A methionine on one of the target's helices, flanked by small alanines, offered a nonpolar patch in a site rimmed with lysines and arginines. The target was a HEAT repeat domain-containing protein from Pseudomonas, possibly just one domain of it, and the binder was a nanobody. All structures and binding outcomes here were computed, and none was measured in an experiment.

Target: MEIQVAIKELISMMNDSNKPNEVRAAAAEGLGYVGGSEARSTLAKMMTDSNKPNVVRAAAAKALGRATQR

Starting nanobody: QVQLVESGGGLVQAGGSLRLSCAASGSITNIEFQGWYRQAPGKERELVAAIFSDGTIQYADSVKGRFTISRDNAKNTVYLQMNSLKPEDTAVYYCNFVTSSTILGEIEFYFYWGKGTPVTVSS

Folding the sequences together gives this model.
């Protein structure tokens, strides 16, 4: 699986309101490991959106620390 | 030219308290998130506490009940009150602000990190 495809799949899963919040949180964690500008922007959008579940927003903030390292 | 400056770190005995401060130098607007992270040697940086723009607050499980995050919007400053400190709280503590702006109809996010303030908790 190409990394670009993996990034898009992780973004899609994190944003999928039909998935359990723990699955969405795991996708956010995966984006933190991948890093890069798309991952950082997507995580920032999630964590700053007050209409999203707090569990997923918190996971995005946790992932952001890794995604912005270096 | 915005910079974040942490202060309040140092050496403290287990059971003690410290209060960290993080102030933005320069003009900063549209703050979406203010957070404290920490990194111990050989470990990954972890979120400790955060305040979101809507007032939602999150804590790491390891610090709940012991740490309190707060902010002073007039001073663009975020604080971390750390009570009942344990040796495992030893780390360099970093503050982070995330801001946004809309440029040509697109939202852009800006990430600001402090240089870190060391905290050592002796047993």
């Amino acid at each position: 699986m190409e990394i670009q495809v993996a990034i898009k799949e992780l973004i899609s899963m994190m944003n999928d309101s039909n998935k359990p919040n723990e699955v969405r949180a795991a996708a956010a964690e995966g984006l933190g490991y991948v890093g890069g500008s798309e991952a950082r922007s997507t995580l920032a959008k999630m964590m700053t959106d007050s209409n999203k579940p707090n569990v997923v927003r918190a996971a995005a903030a946790k992932a952001l620390g890794r995604a912005t390292q270096r | 030219q915005v910079q974040l400056v942490e202060s309040g770190g140092g050496l403290v005995q287990a059971g003690g308290s410290l209060r960290l401060s993080c102030a933005a130098s320069g003009s900063i607007t549209n703050i979406e998130f203010q957070g404290w992270y920490r990194q111990a040697p050989g470990k990954e940086r972890e979120l400790v506490a955060a305040i979101f723009s809507d007032g939602t607050i999150q804590y790491a499980d390891s610090v709940k009940g012991r740490f309190t995050i707060s902010r002073d919007n007039a001073k663009n400053t975020v604080y971390l009150q750390m009570n009942s400190l344990k040796p495992e709280d030893t780390a360099v503590y970093y503050c982070n602000f995330v801001t946004s702006s809309t440029i040509l109809g697109e939202i852009e996010f800006y990430f600001y990190w402090g240089k870190g303030t060391p905290v050592t908790v002796s047993s």

Numbering runs sequentially along each chain and follows no antibody scheme. That methionine, target M47, began in contact with the binder's F33 (CDR1), F52 (CDR2) and V98 (CDR3). Each variant was built on and compared with the reference, the best design up to that point. Mutated positions are always the binder's.

The first variant combined F to R at position 33, F to L at 52 and F to W at 109, and was a poorer predicted binder. It could not be placed reliably on the target. F33 and F52 had covered target M47 and A61, and F109 had lain against target A44 and K45. Arginine probably suited the nonpolar patch badly, though no one mutation could be blamed.

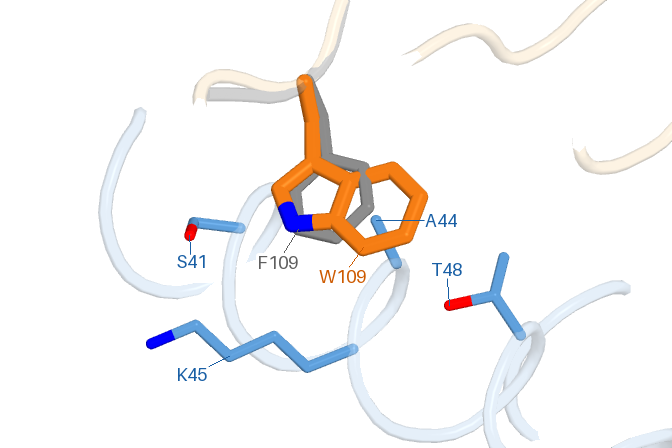
F to W at 109, laid onto the reference pose near target A44, K45 and T48, with the old side chain gray, the new one orange and target residues blue. Here and below, any dashes link polar atoms that lie close in one sampled model; the description keeps to bonds found in a majority of the models.

With E to V at position 32, F to E at 33 and F to Y at 52, the next variant came out far behind in the prediction. Its binding mode was uncertain. E32 had touched target T48, and both rings had met target M47. Burying a carboxylate at 33 may have been costly, but that mutation was not isolated.

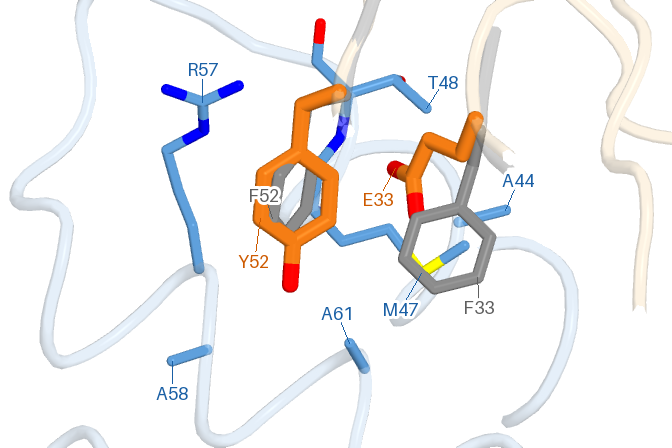
F to Y at 52 and F to E at 33, laid onto the reference pose by target M47, R57 and A61.

V to I at position 98 left predicted binding about the same. Isoleucine reached target A44 and L64 as well as M47, but the binder's W113 lost its contact with target G65 and its hydrogen bond to target T68. The changes may have cancelled, and valine stayed.

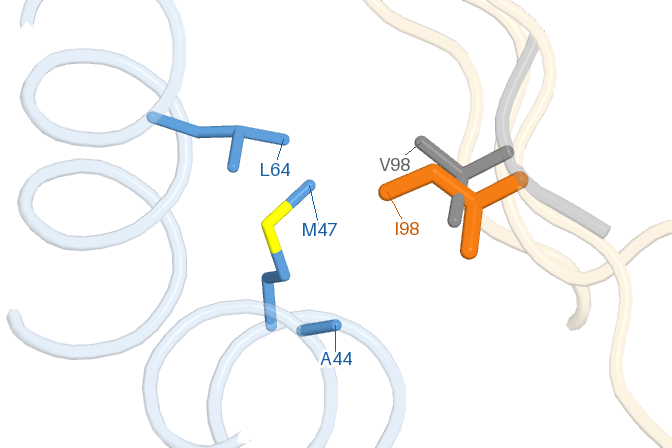
V to I at 98, with target A44, M47 and L64.

V to L at position 98, paired with I to V at 107, gave a better predicted binder and became the reference. Leucine kept target M47 and added A44, while CDR3 position 107 had no lasting target contact either way. Fuller nonpolar packing at 98 was the likelier explanation, though the two were not separated.

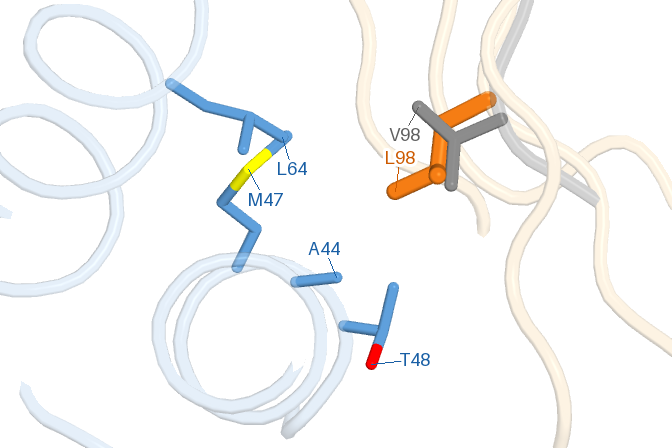
V to L at 98, with target A44, M47, T48 and L64.

E to D at position 32 together with F to S at 109 was a predicted loss. No dependable pose emerged. Serine would have left largely bare the surface of target A44 and K45 that the ring had covered, although the shorter acid beside target T48 could also have contributed.

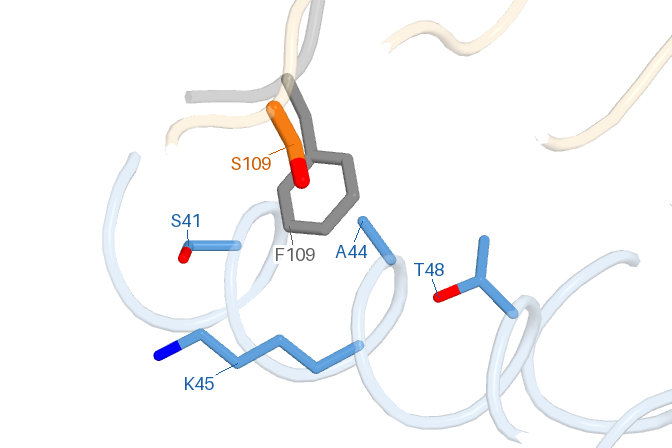
F to S at 109, with target A44, K45 and T48.

Changing E to N at position 32 and F to N at 111 was expected to reduce affinity sharply. The complex could not be modelled with confidence. F111, in CDR3, had rested against target R40, L64 and T68, and a small polar amide was plausibly a poor partner for that leucine.

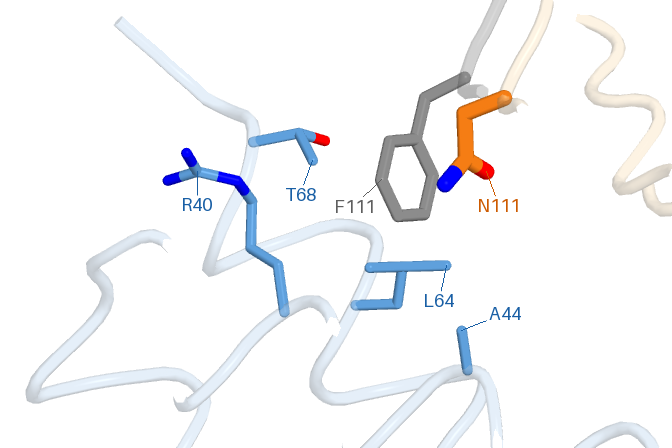
F to N at 111, with target R40, L64 and T68.

Q to E at position 58 came out level in the prediction and was not kept. This CDR2 side chain touched target A58 both before and after, and the new charge found no steady partner.

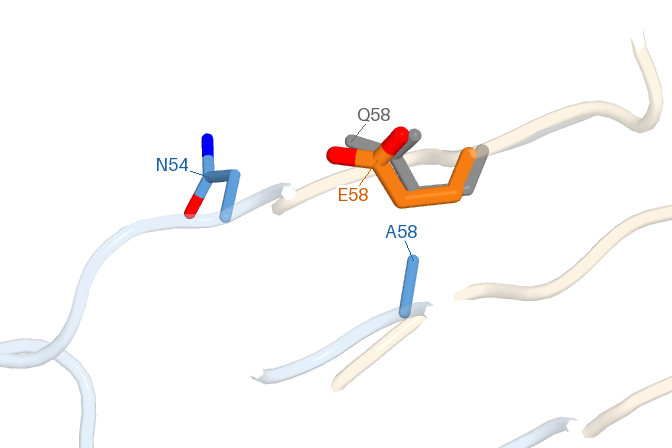
Q to E at 58, with target N54 and A58.

Three CDR2 mutations, F to R at position 52, T to L at 56 and Q to F at 58, made a much poorer predicted binder. Its placement was unresolved. F52 had lain against target M47 and R57, T56 had grazed target N54 and R57, and Q58 had met target A58. An arginine facing target R57 could have been repelled, and the added bulk at 56 and 58 may not have fitted.

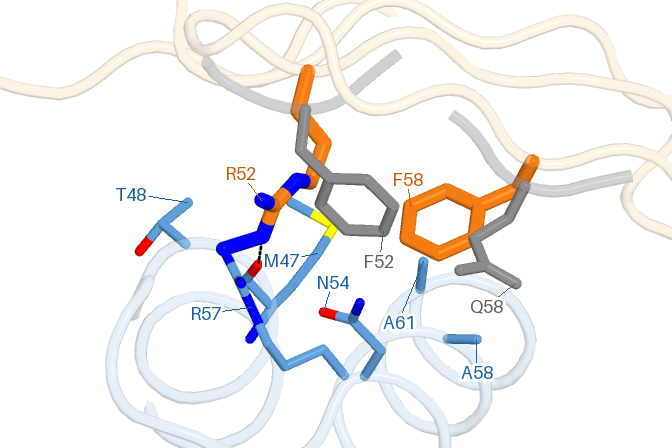
F to R at 52 and Q to F at 58, with target M47, R57 and A58.

Q to D at position 58 with F to V at 109 produced a large predicted loss. The model settled on no convincing pose. Both side chains were shortened, perhaps too much to reach target A58 from position 58, or target A44 and K45 from 109.

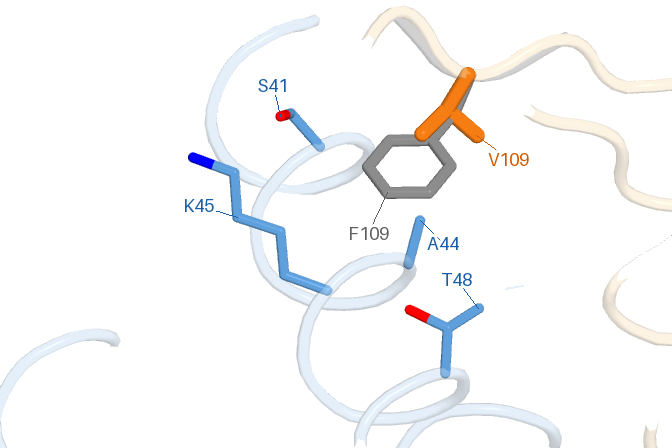
F to V at 109, laid onto the reference pose by target A44, K45 and T48.

On its own, F to M at position 111 came out behind in the prediction. With no trustworthy pose, the new contacts were unknown. In this reference, a flexible chain apparently could not replace the ring against target R40, L64 and T68.

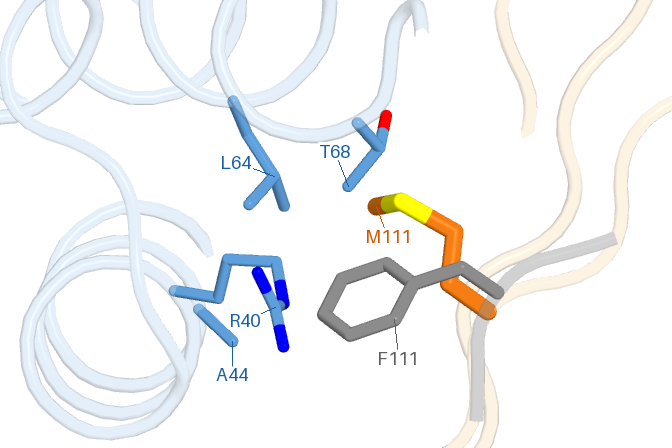
F to M at 111, with target R40, L64 and T68.

F to K at position 109 was expected to reduce affinity greatly. The binder's position on the target became uncertain. The mutation put a positive charge where the ring had met target A44 and K45, so lost nonpolar cover and repulsion from that lysine were both plausible causes.

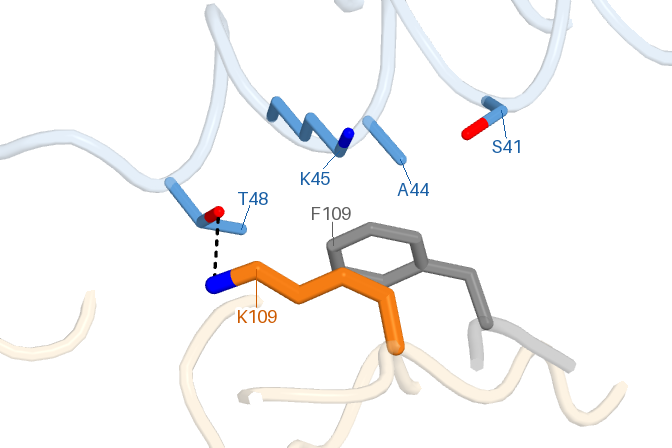
F to K at 109, with target A44, K45 and T48.

The variant with F to M at position 33 was a poorer predicted binder. Methionine still touched target M47 but no longer A61, and the binder's F52 lost contact with target R57. The broad ring seemed to bridge two target helices, and perhaps to support its neighbour, in a way that a slimmer nonpolar chain did not.

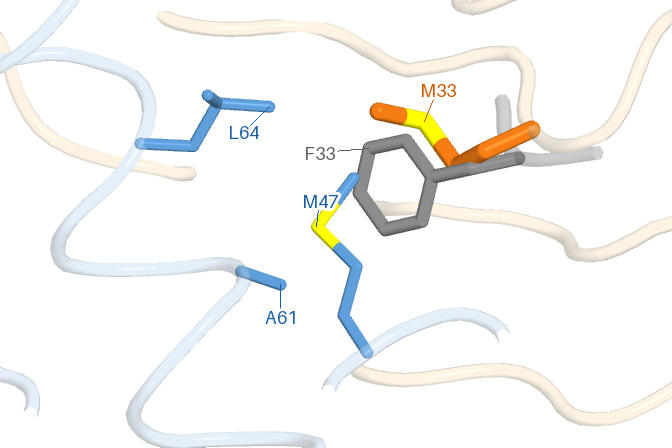
F to M at 33, with target M47, A61 and L64.

Q to R at position 58 fell far behind in the prediction. No reliable pose remained. Glutamine had sat against target A58, close to target R57 and K62, where a long, positive side chain was probably unwelcome.

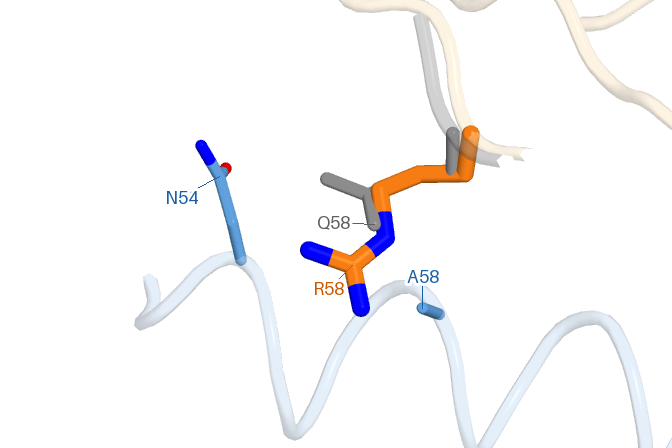
Q to R at 58, with target N54 and A58.

Combining E to D at position 32, S to T at 100 and F to M at 111 brought a predicted gain, and all three entered the reference. D32 kept the contact with target T48. T100 in CDR3 brushed that same threonine, where serine had made no lasting contact, and the binder's L98 now reached it too. M111 retained only target L64.

The framework contacts also shifted. Binder E44 gained a salt bridge to target R70 and lost a hydrogen bond to target Y33. Binder R45 met target G65, while binder W113 lost G65 and its hydrogen bond to target T68. Since M111 alone had been a predicted loss, the gain seemed to depend on its companions, perhaps through a small reseating of the nanobody.

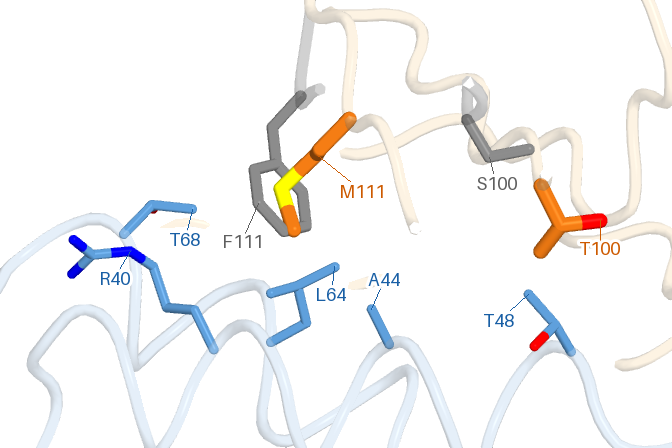
F to M at 111 and S to T at 100, with target R40, T48, L64 and T68.

F to I at position 109 was expected to enhance affinity and was carried forward. In this reference the ring had touched target K45 and T48, whereas isoleucine lay against A44 and K45. A medium-sized aliphatic group may have fitted this helix face more snugly. The earlier variant containing the smaller valine had differed at other positions too.

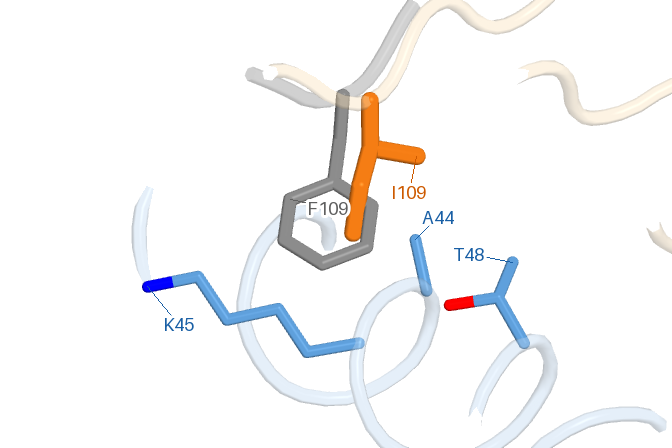
F to I at 109, with target A44, K45 and T48.

L to I at position 98 gave a much poorer predicted binder. It had no dependable pose, where leucine had spanned target A44, M47 and T48. Isoleucine branches closer to the backbone and may not have fitted the revised interface. It had matched valine in the starting design, so its effect appeared to depend on the surroundings.

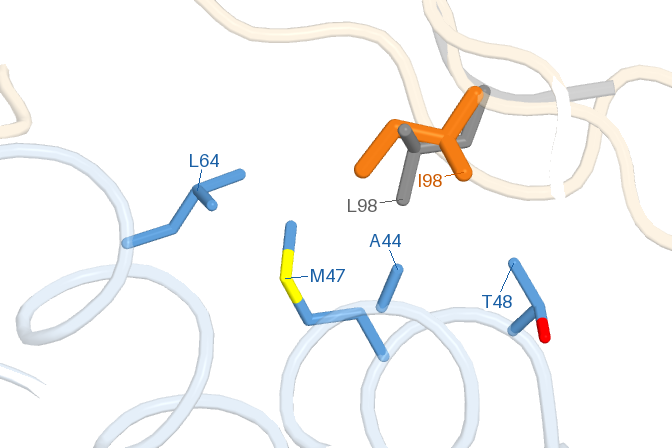
L to I at 98, laid onto the reference pose by target A44, M47 and T48.

Q to E at position 58, applied to the current reference, came out ahead in the prediction and was kept. Glutamate held the contact with target A58 and added a salt bridge to target K62. That pairing had been absent when the same mutation made no difference, suggesting that the intervening changes had brought the charges within reach.

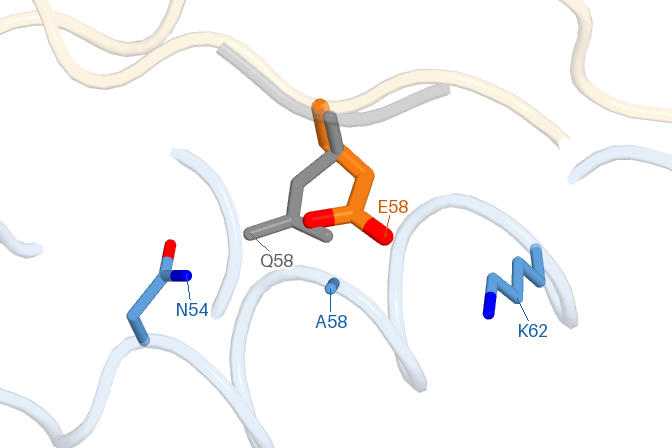
Q to E at 58, with target N54, A58 and K62.

This variant was the best overall, a far better predicted binder than the start, with a confidently modelled interface. It carried D32, E58, L98, T100, V107, I109 and M111.

Final nanobody: QVQLVESGGGLVQAGGSLRLSCAASGSITNIDFQGWYRQAPGKERELVAAIFSDGTIEYADSVKGRFTISRDNAKNTVYLQMNSLKPEDTAVYYCNFLTTSTILGEVEIYMYWGKGTPVTVSS

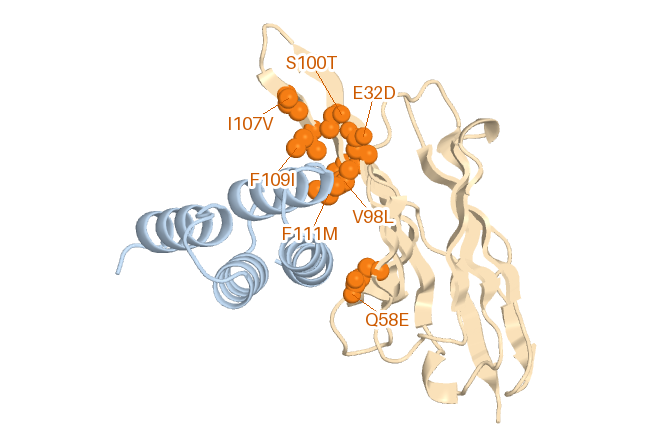
The final complex, with the target pale blue, the binder pale orange and side chains that differ from the start as orange spheres.

The predictions favored a nonpolar centre around target M47, covered by the binder's F33, F52 and L98. Phenylalanine did better than methionine at 33 and leucine better than isoleucine at 98, while the ring at 52 was only ever replaced alongside other mutations. Isoleucine was preferred at 109, against target A44 and K45. Position 111 met target L64 with a nonpolar side chain, methionine being favored only in company with D32 and T100, which both touched target T48.

At the rim, the favored design paired binder acids with target bases: E58 with K62, D54 with R57, and E44 with R66 and R70. Its unchanged framework also carried part of the interface, with binder Y37 hydrogen bonded to the backbone of target A61, binder Q39 to target Q69, and binder L47 against target A61 and K62. The predictions argued against positive charge at 58 or 109 and, less directly, against charged or small polar replacements for the nonpolar residues at 33, 52, 109 and 111.